# Fitting an antibody to a glyoxalase from Thiotrichales

A surface that mixes grease with charge asks two things of a binder. Nonpolar side chains need close-fitting cover, while charged ones need polar partners to replace the water they lose. Our site, on a glyoxalase from Thiotrichales, poses both problems: strands bearing valine, methionine and phenylalanine lie near a short, acidic helix.

The target, possibly one domain of the protein: MLETLKKPGRFCWNGLVTHDVDGAKQFYSELFGWQMEDTVCGEMSLTILSVDGDEIGDIMKMPEDVGETPSMWGGYVTVEDVDLSAARAVKMGGAICVPAQDIPDCGRFCVIKDPQGAMLSLFSHSK

The starting antibody Fv: VH: QVQLVQSGAEVKKPGASVKVSCKASGYINYHEPIHWVRQAPGQRPEWMGWIIPLDGRTKYSQKFQDRVNLTRDTSASTVFMELINLRFEDTAIYYCIRTTGENPWGQGTLVTVSS VL: EIVLTQSPLSLPVTLGQPASISCRSSQDLRNSDGDNILNWFQQRPGQSPRRLIYKGSNRVSGVPDRFSGSGSGTDFTLRISRVEAEDIGVYYCMQHIQVPLTFGQGTRLEIK

Backbone model:
Amino acid sequence: MLETLKKPGRFCWNGLVTHDVDGAKQFYSELFGWQMEDTVCGEMSLTILSVDGDEIGDIMKMPEDVGETPSMWGGYVTVEDVDLSAARAVKMGGAICVPAQDIPDCGRFCVIKDPQGAMLSLFSHSK
Amino acid sequence: QVQLVQSGAEVKKPGASVKVSCKASGYINYHEPIHWVRQAPGQRPEWMGWIIPLDGRTKYSQKFQDRVNLTRDTSASTVFMELINLRFEDTAIYYCIRTTGENPWGQGTLVTVSS
Amino acid sequence: EIVLTQSPLSLPVTLGQPASISCRSSQDLRNSDGDNILNWFQQRPGQSPRRLIYKGSNRVSGVPDRFSGSGSGTDFTLRISRVEAEDIGVYYCMQHIQVPLTFGQGTRLEIK
Repeated sequence: MLETLKKPGRFCWNGLVTHDVDGAKQFYSELFGWQMEDTVCGEMSLTILSVDGDEIGDIMKMPEDVGETPSMWGGYVTVEDVDLSAARAVKMGGAICVPAQDIPDCGRFCVIKDPQGAMLSLFSHSK
Repeated sequence: QVQLVQSGAEVKKPGASVKVSCKASGYINYHEPIHWVRQAPGQRPEWMGWIIPLDGRTKYSQKFQDRVNLTRDTSASTVFMELINLRFEDTAIYYCIRTTGENPWGQGTLVTVSS
Repeated sequence: EIVLTQSPLSLPVTLGQPASISCRSSQDLRNSDGDNILNWFQQRPGQSPRRLIYKGSNRVSGVPDRFSGSGSGTDFTLRISRVEAEDIGVYYCMQHIQVPLTFGQGTRLEIK
């Protein structure tokens, strides 16, 4: 992770969940020249996206059993403390969609919903 | 490791309702639904519906759609299955489940319907 | 809905001998990636089911290597190379390529 992306308030990661991983890889590789690296985390397959050696996000397969949920991107914003930011978001009229939890060796995240219903992930980097 | 921990056993009379909780801790793939199934004595498990903890979307089996309601708390760490207008044939062990992972089944909640 | 048919429904086995359980699906269980979206579960008496095999042939971490899964599409097999006393229980196949999730009838494994 570039040091500039660790600054609070910046977008640091982008996740795509899609019904067609191979199609998405082809589309974004051609459109933007992104580097694609397939990996596996437990039972979960991921494609890591990179630009000039810098990891920027991932592509993940939509679970089979949720049917025709639209494919979508989700952004991650760096914060100093996910727990404090989540609590503040609720106080300001937002909601918690995914409670704060650790990602081993990586950091801590949550998913919030703003008062207008838009979802955003918050992330704090491990030191 | 995701752990699914359910509320305790319940005894109900016909016509009553039951609400079973399922706390899901440690999951990372929040797009994955939490499913509910039941298993009557000596029978195979039977699917009742799913809820997506991320946004609360639900889908119900045709058999149960008029009597089951799946909800979540605002933290999305706990989901609930409510079954109304209970009948004797609703006596079963109710499970919340994931379709992936090492321990994808909750420990089960026995619901006994007796007069 | 997808129907899963297991055979046999009752399987008495001598300790140390192999056991084999079949699951046939009314529909192809391969997703767009060619993965078989089928699990095998073991349910011991009085316990919740334990997942043994995912995607038709992959052993779950911590499951003994005497358990193996094979097959593709519509025909799947769970094999126990050497049955042990702890293997007593009911075995289910389950598909999750679509809802409703469906299970086979179950195969009761018993020691002779």

Every structure and binding outcome here is a prediction, with no measurement behind it. Heavy and light chain residues take the prefixes H: and L:, target residues take none, and numbering runs sequentially along each chain.

In the starting model, H:Y30, H:H31 and H:L54 cover the nonpolar strands. H:P33, H:H35 and H:W50 gather around D65 and V66 in the helix, and the light chain meets E43, K61 and E64. Each trial is compared with the working design, the best so far.

## 1. Heavy positions 28 and 57

Two mutations go in together: I to F at position H:28 and R to Y at position H:57. Predicted binding is far weaker, and the model cannot place the antibody reliably.

Beforehand, H:I28 only grazes Q101, while H:R57 lies against T69 and hydrogen bonds to it. Losing that bond or crowding CDR-H1 could be responsible, but the pair cannot be separated. Both are discarded.

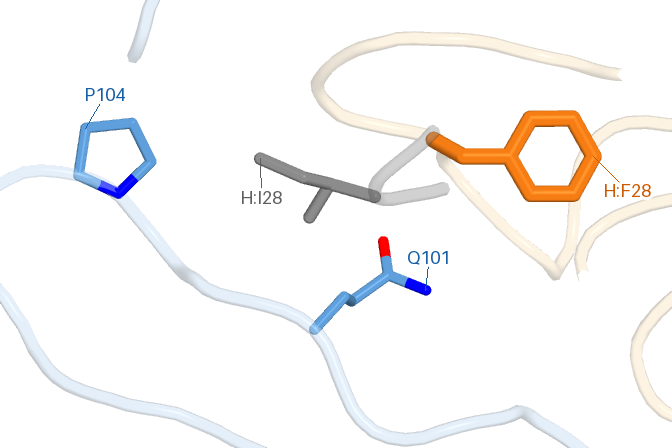
I to F at position H:28 near Q101 and P104, with the old side chain gray, the new one orange and target residues blue. Dashes in these pictures mark polar contacts in a single prediction; the discussion ignores those that don't recur across predictions.

## 2. Heavy position 101

With G to L at position H:101, the design underperforms badly in silico and has no dependable docking.

This CDR-H3 glycine hydrogen bonds to E43 through its backbone. Leucine may lack the room or backbone freedom to do the same, so glycine stays.

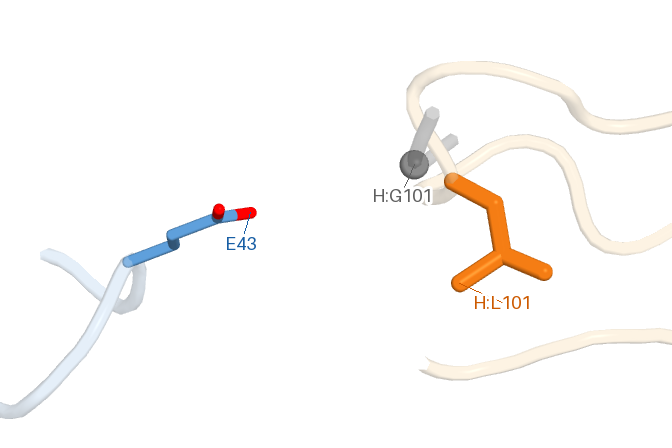
G to L at position H:101, beside E43.

## 3. Heavy position 29

Changing N to I at position H:29 has a strongly negative predicted effect, leaving the binding mode unresolved.

The asparagine only brushes M44 and M60, which hardly explains such a loss. It may help shape CDR-H1 in a way that branched, nonpolar isoleucine cannot. The mutation is dropped.

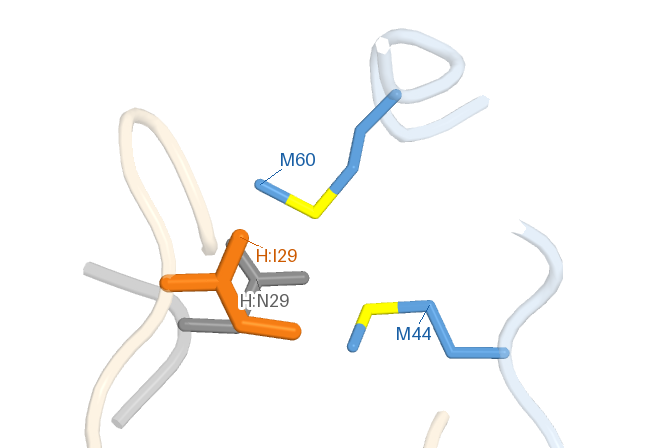
N to I at position H:29, near M44 and M60.

## 4. Heavy position 33

The mutation is P to E at position H:33. The modelled interface deteriorates sharply, with no trustworthy arrangement of the complex.

Proline rests against D65 and V66. Glutamate would bring a negative charge up to an aspartate and give up proline's rigidity, both plausible penalties. Proline is retained.

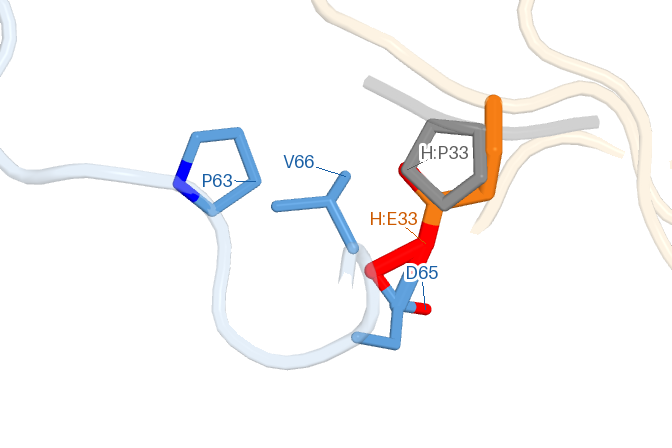
P to E at position H:33, with P63, D65 and V66.

## 5. Heavy position 27

After Y to F at position H:27, predicted binding is essentially unchanged.

Tyrosine makes glancing contact with Q101, whereas phenylalanine settles against F109. The hydroxyl seems dispensable here, but without a gain the working design keeps tyrosine.

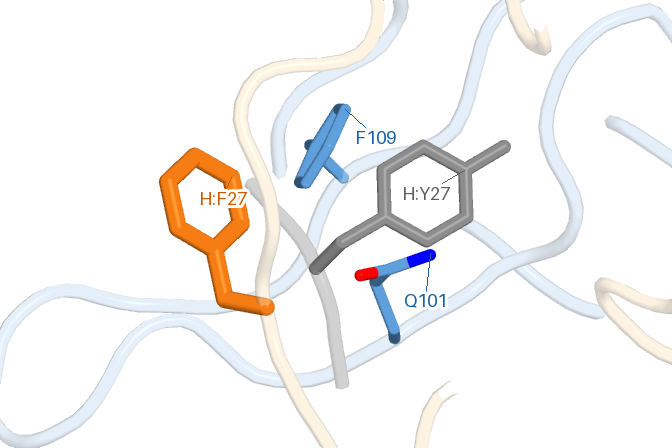
Y to F at position H:27, with Q101 and F109.

## 6. Heavy position 54

A design with L to R at position H:54 is predicted to bind much worse, and its placement becomes uncertain.

This CDR-H2 leucine sits on V111 and M119. Arginine probably struggles because those nonpolar side chains offer nothing to offset burying its charge. Leucine stays.

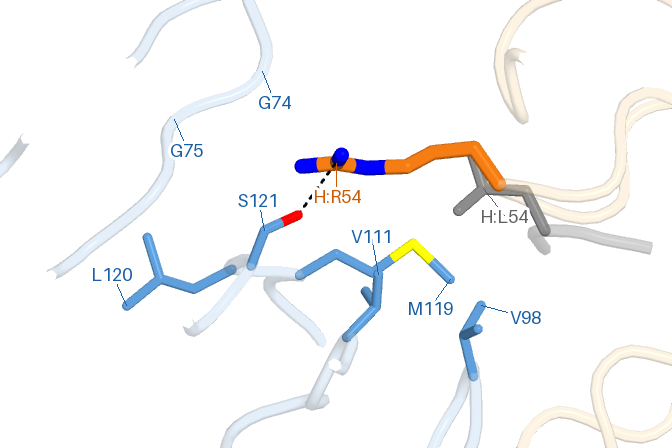
L to R at position H:54, with target residues including V98, V111 and M119.

## 7. Heavy position 32

Here the mutation is E to Y at position H:32, and the result outperforms the working design in silico.

Glutamate scarcely reaches P63, while tyrosine spreads across M44, M60 and P63. A broad ring likely suits this methionine and proline surface better than a carboxylate does. Although H:T99 loses its hydrogen bond to D65, this becomes the working design.

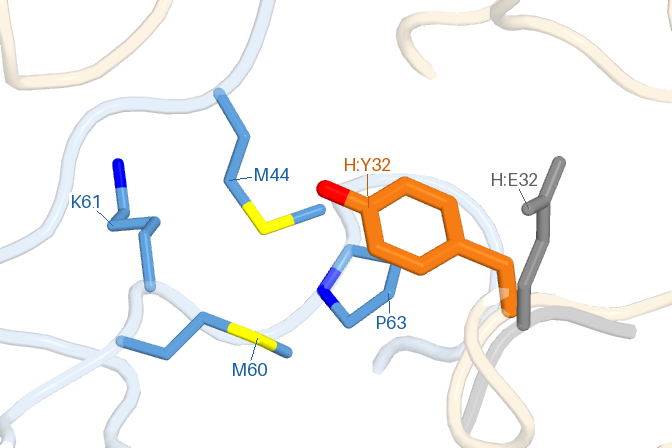
E to Y at position H:32, among M44, M60, K61 and P63.

## 8. Heavy position 27 and light position 33

This trial pairs Y to L at position H:27 with D to G at position L:33. Predicted binding is weaker.

H:Y27 now lies against I103, and leucine touches both I103 and F109. Glycine removes L:D33's unfavorable proximity to D22, but also its salt bridge with K61. Elsewhere, the H:T99 bond to D65 returns, H:D55 meets M119 and L:V99 meets D65, while L:S32 releases K61 and both H:N29 and H:H31 leave M60.

Those losses may outweigh the gains, though neither mutation can be singled out. Neither is kept.

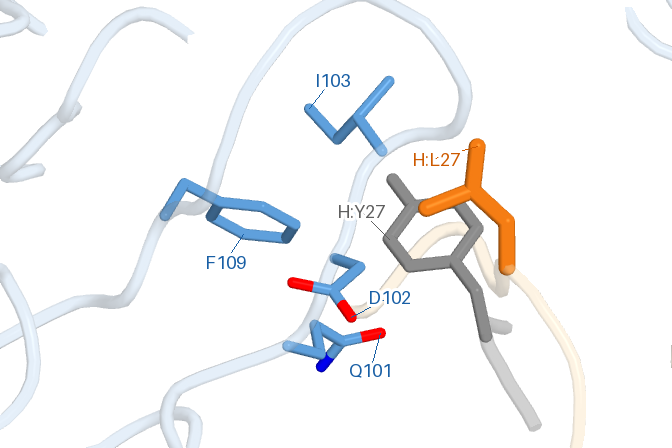
Y to L at position H:27, with Q101, D102, I103 and F109.

## 9. Heavy position 30

With Y to I at position H:30, the modelled interface improves.

Both side chains rest on V98 and F109, so the contacts alone do not explain the gain. Compact, wholly nonpolar isoleucine may simply fit the patch more comfortably. It joins the working design.

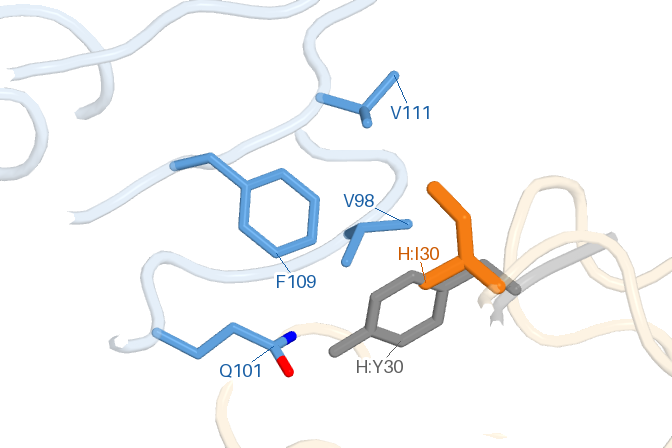
Y to I at position H:30, with V98, Q101, F109 and V111.

## 10. Heavy position 27

Y to L at position H:27 is now tried alone, and the predicted effect is strongly negative.

In the current model, tyrosine covers I103 and F109. Leucine gives up both and makes a backbone hydrogen bond to Q101. H:Y32 also slips off M44, though H:T99 regains D65. Since phenylalanine is tolerated and both leucine designs do worse, an aromatic ring may help seat this loop. Tyrosine stays.

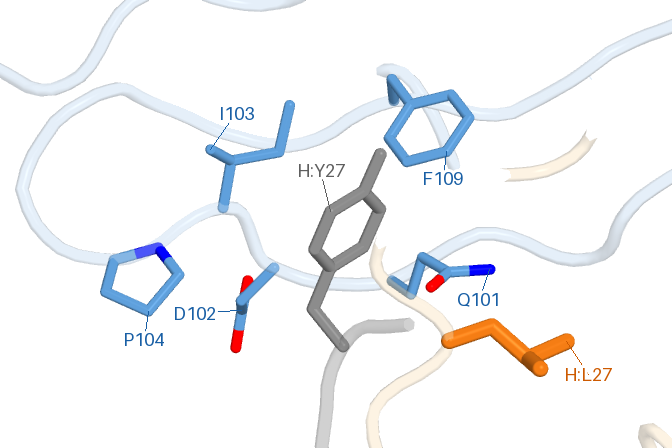
Y to L at position H:27, with target residues including Q101, I103 and F109.

## 11. Heavy position 32 and light position 37

Combining Y to M at position H:32 with I to R at position L:37 gives much weaker predicted binding and no convincing complex.

Flexible methionine replaces the ring covering M44, M60 and P63. Arginine replaces an isoleucine that only skims E64, and any attraction to that glutamate fails to save the design. Either mutation could be at fault, and both are set aside.

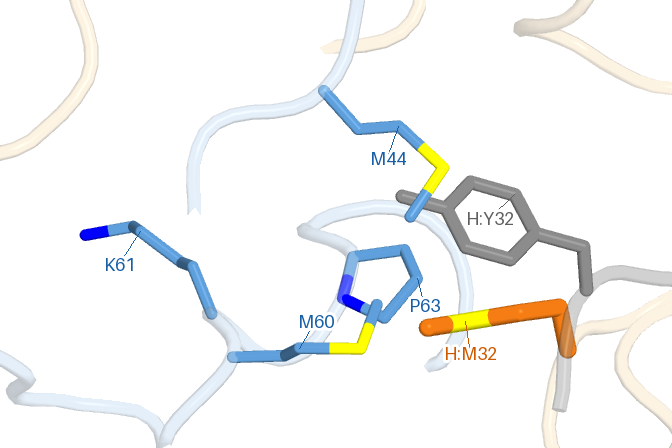
Y to M at position H:32, with M44, M60, K61 and P63.

## 12. Heavy positions 32 and 54

The mutations are Y to G at position H:32 and L to V at position H:54. The design underperforms severely in silico, without a reliable binding mode.

Glycine removes the side chain covering M44, M60 and P63, and valine shortens the reach toward V111 and M119. Reduced nonpolar packing is a likely cause, though each mutation's share is unknown. Neither carries forward.

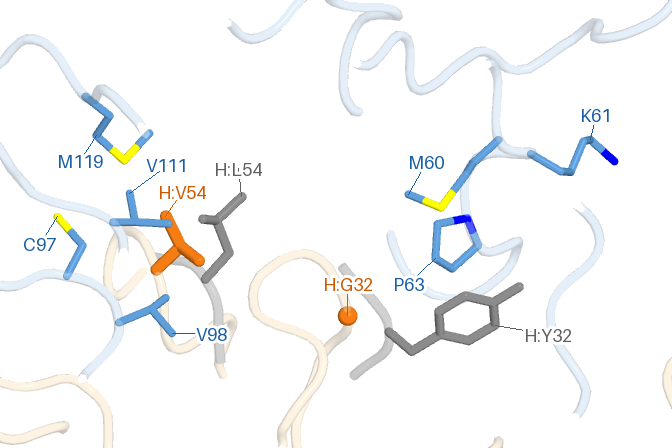
Y to G at position H:32 and L to V at position H:54, with target residues including M60, P63, V111 and M119.

## 13. Heavy positions 26 and 53

G to D at position H:26 comes with P to F at position H:53, and the pair is predicted to bind better.

Neither residue at H:26 has a lasting target contact. At H:53, proline only grazes C97 and V98, whereas phenylalanine lies against V98 and P99. CDR-H1 also rearranges its contacts: H:I28 gains a backbone hydrogen bond to Q101, H:Y27 leaves I103 and F109, and H:N29 leaves M60.

Added nonpolar cover is a plausible explanation, but replacing glycine could also reshape the loop, so the credit belongs to the pair. Both enter the working design.

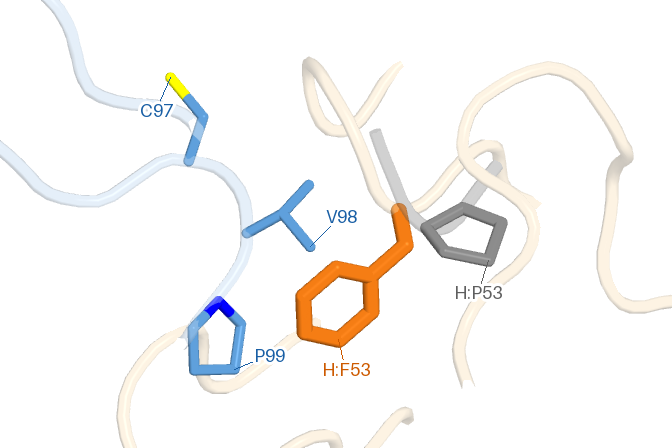
P to F at position H:53, with C97, V98 and P99.

## 14. Light position 96

Changing H to N at position L:96 leaves predicted binding about level.

Both residues make only marginal contact with E64 and D65, suggesting a peripheral role for this CDR-L3 position. H:P33 loses contact with D65 at no evident cost. Histidine is retained.

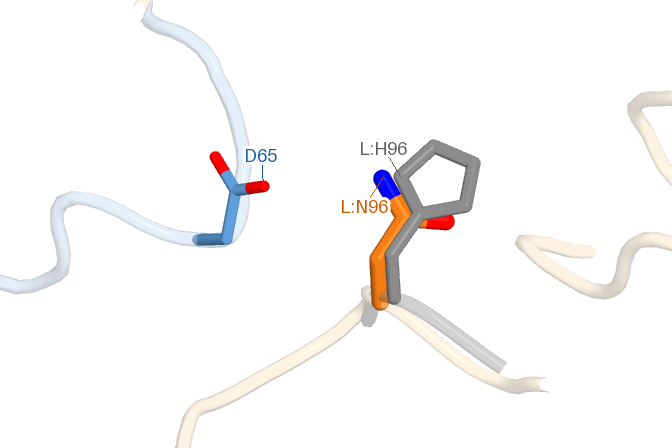
H to N at position L:96, near D65.

## 15. Heavy position 32

With Y to R at position H:32, the modelled interface deteriorates greatly.

Tyrosine covers M60 and P63 at this stage, but arginine holds only P63. A restored H:T99 bond to D65 and a new contact between L:I97 and E64 do not compensate. Like the original glutamate, arginine is charged and probably a poor partner for methionine. Tyrosine stays.

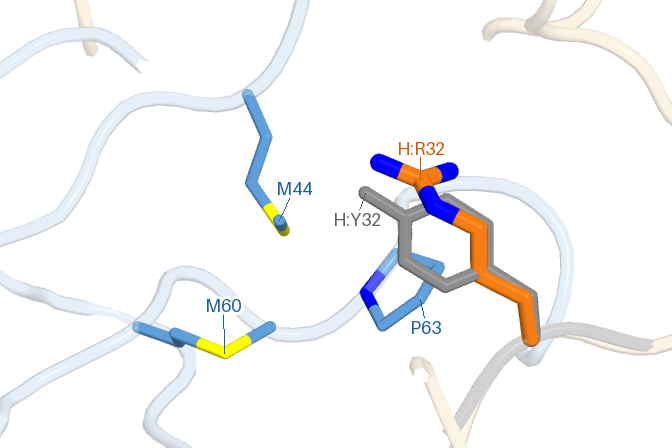
Y to R at position H:32, with M44, M60 and P63.

## What this target asks of a binder

The best design comes from trial 13 and carries H:D26, H:I30, H:Y32 and H:F53. Its interface is modelled with confidence, and it is predicted to bind far better than the start.

Its sequence: VH: QVQLVQSGAEVKKPGASVKVSCKASDYINIHYPIHWVRQAPGQRPEWMGWIIFLDGRTKYSQKFQDRVNLTRDTSASTVFMELINLRFEDTAIYYCIRTTGENPWGQGTLVTVSS VL: EIVLTQSPLSLPVTLGQPASISCRSSQDLRNSDGDNILNWFQQRPGQSPRRLIYKGSNRVSGVPDRFSGSGSGTDFTLRISRVEAEDIGVYYCMQHIQVPLTFGQGTRLEIK

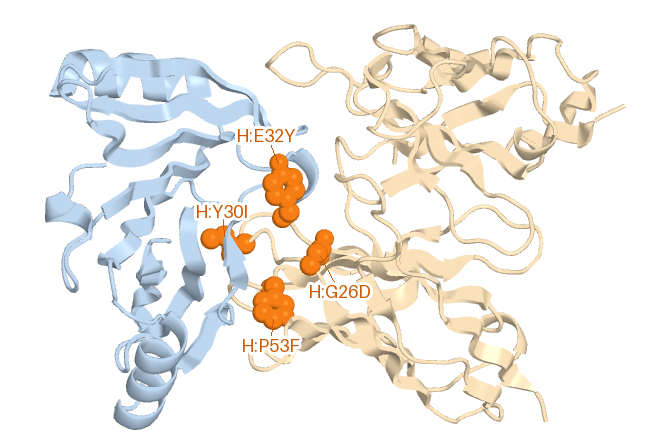
The final complex, with the target pale blue, the binder pale orange and side chains that differ from the start as orange spheres.

The predictions favor well-fitted hydrophobic cover from the heavy chain: isoleucine at H:30 on V98 and F109, tyrosine at H:32 over M60 and P63, and leucine at H:54 on V98, V111 and M119. Phenylalanine at H:53 extends that cover to P99, though it is tested only alongside H:D26.

Around this, the favored design keeps H:P33, H:H35 and H:W50 at D65 and V66, H:R57 at T69, and the H:G101 backbone at E43. The light chain supplies polar partners, with L:R51 for E43, L:N31 for E64, and L:S32 and L:D33 for K61. Most of these are never varied alone, so their individual value is uncertain.

The predictions also favor an aromatic at H:27 and asparagine at H:29, perhaps for loop shape. They argue against charge at H:32 or H:54, an acid beside D65 at H:33, bulk at H:101, and trading nonpolar packing for an extra hydrogen bond.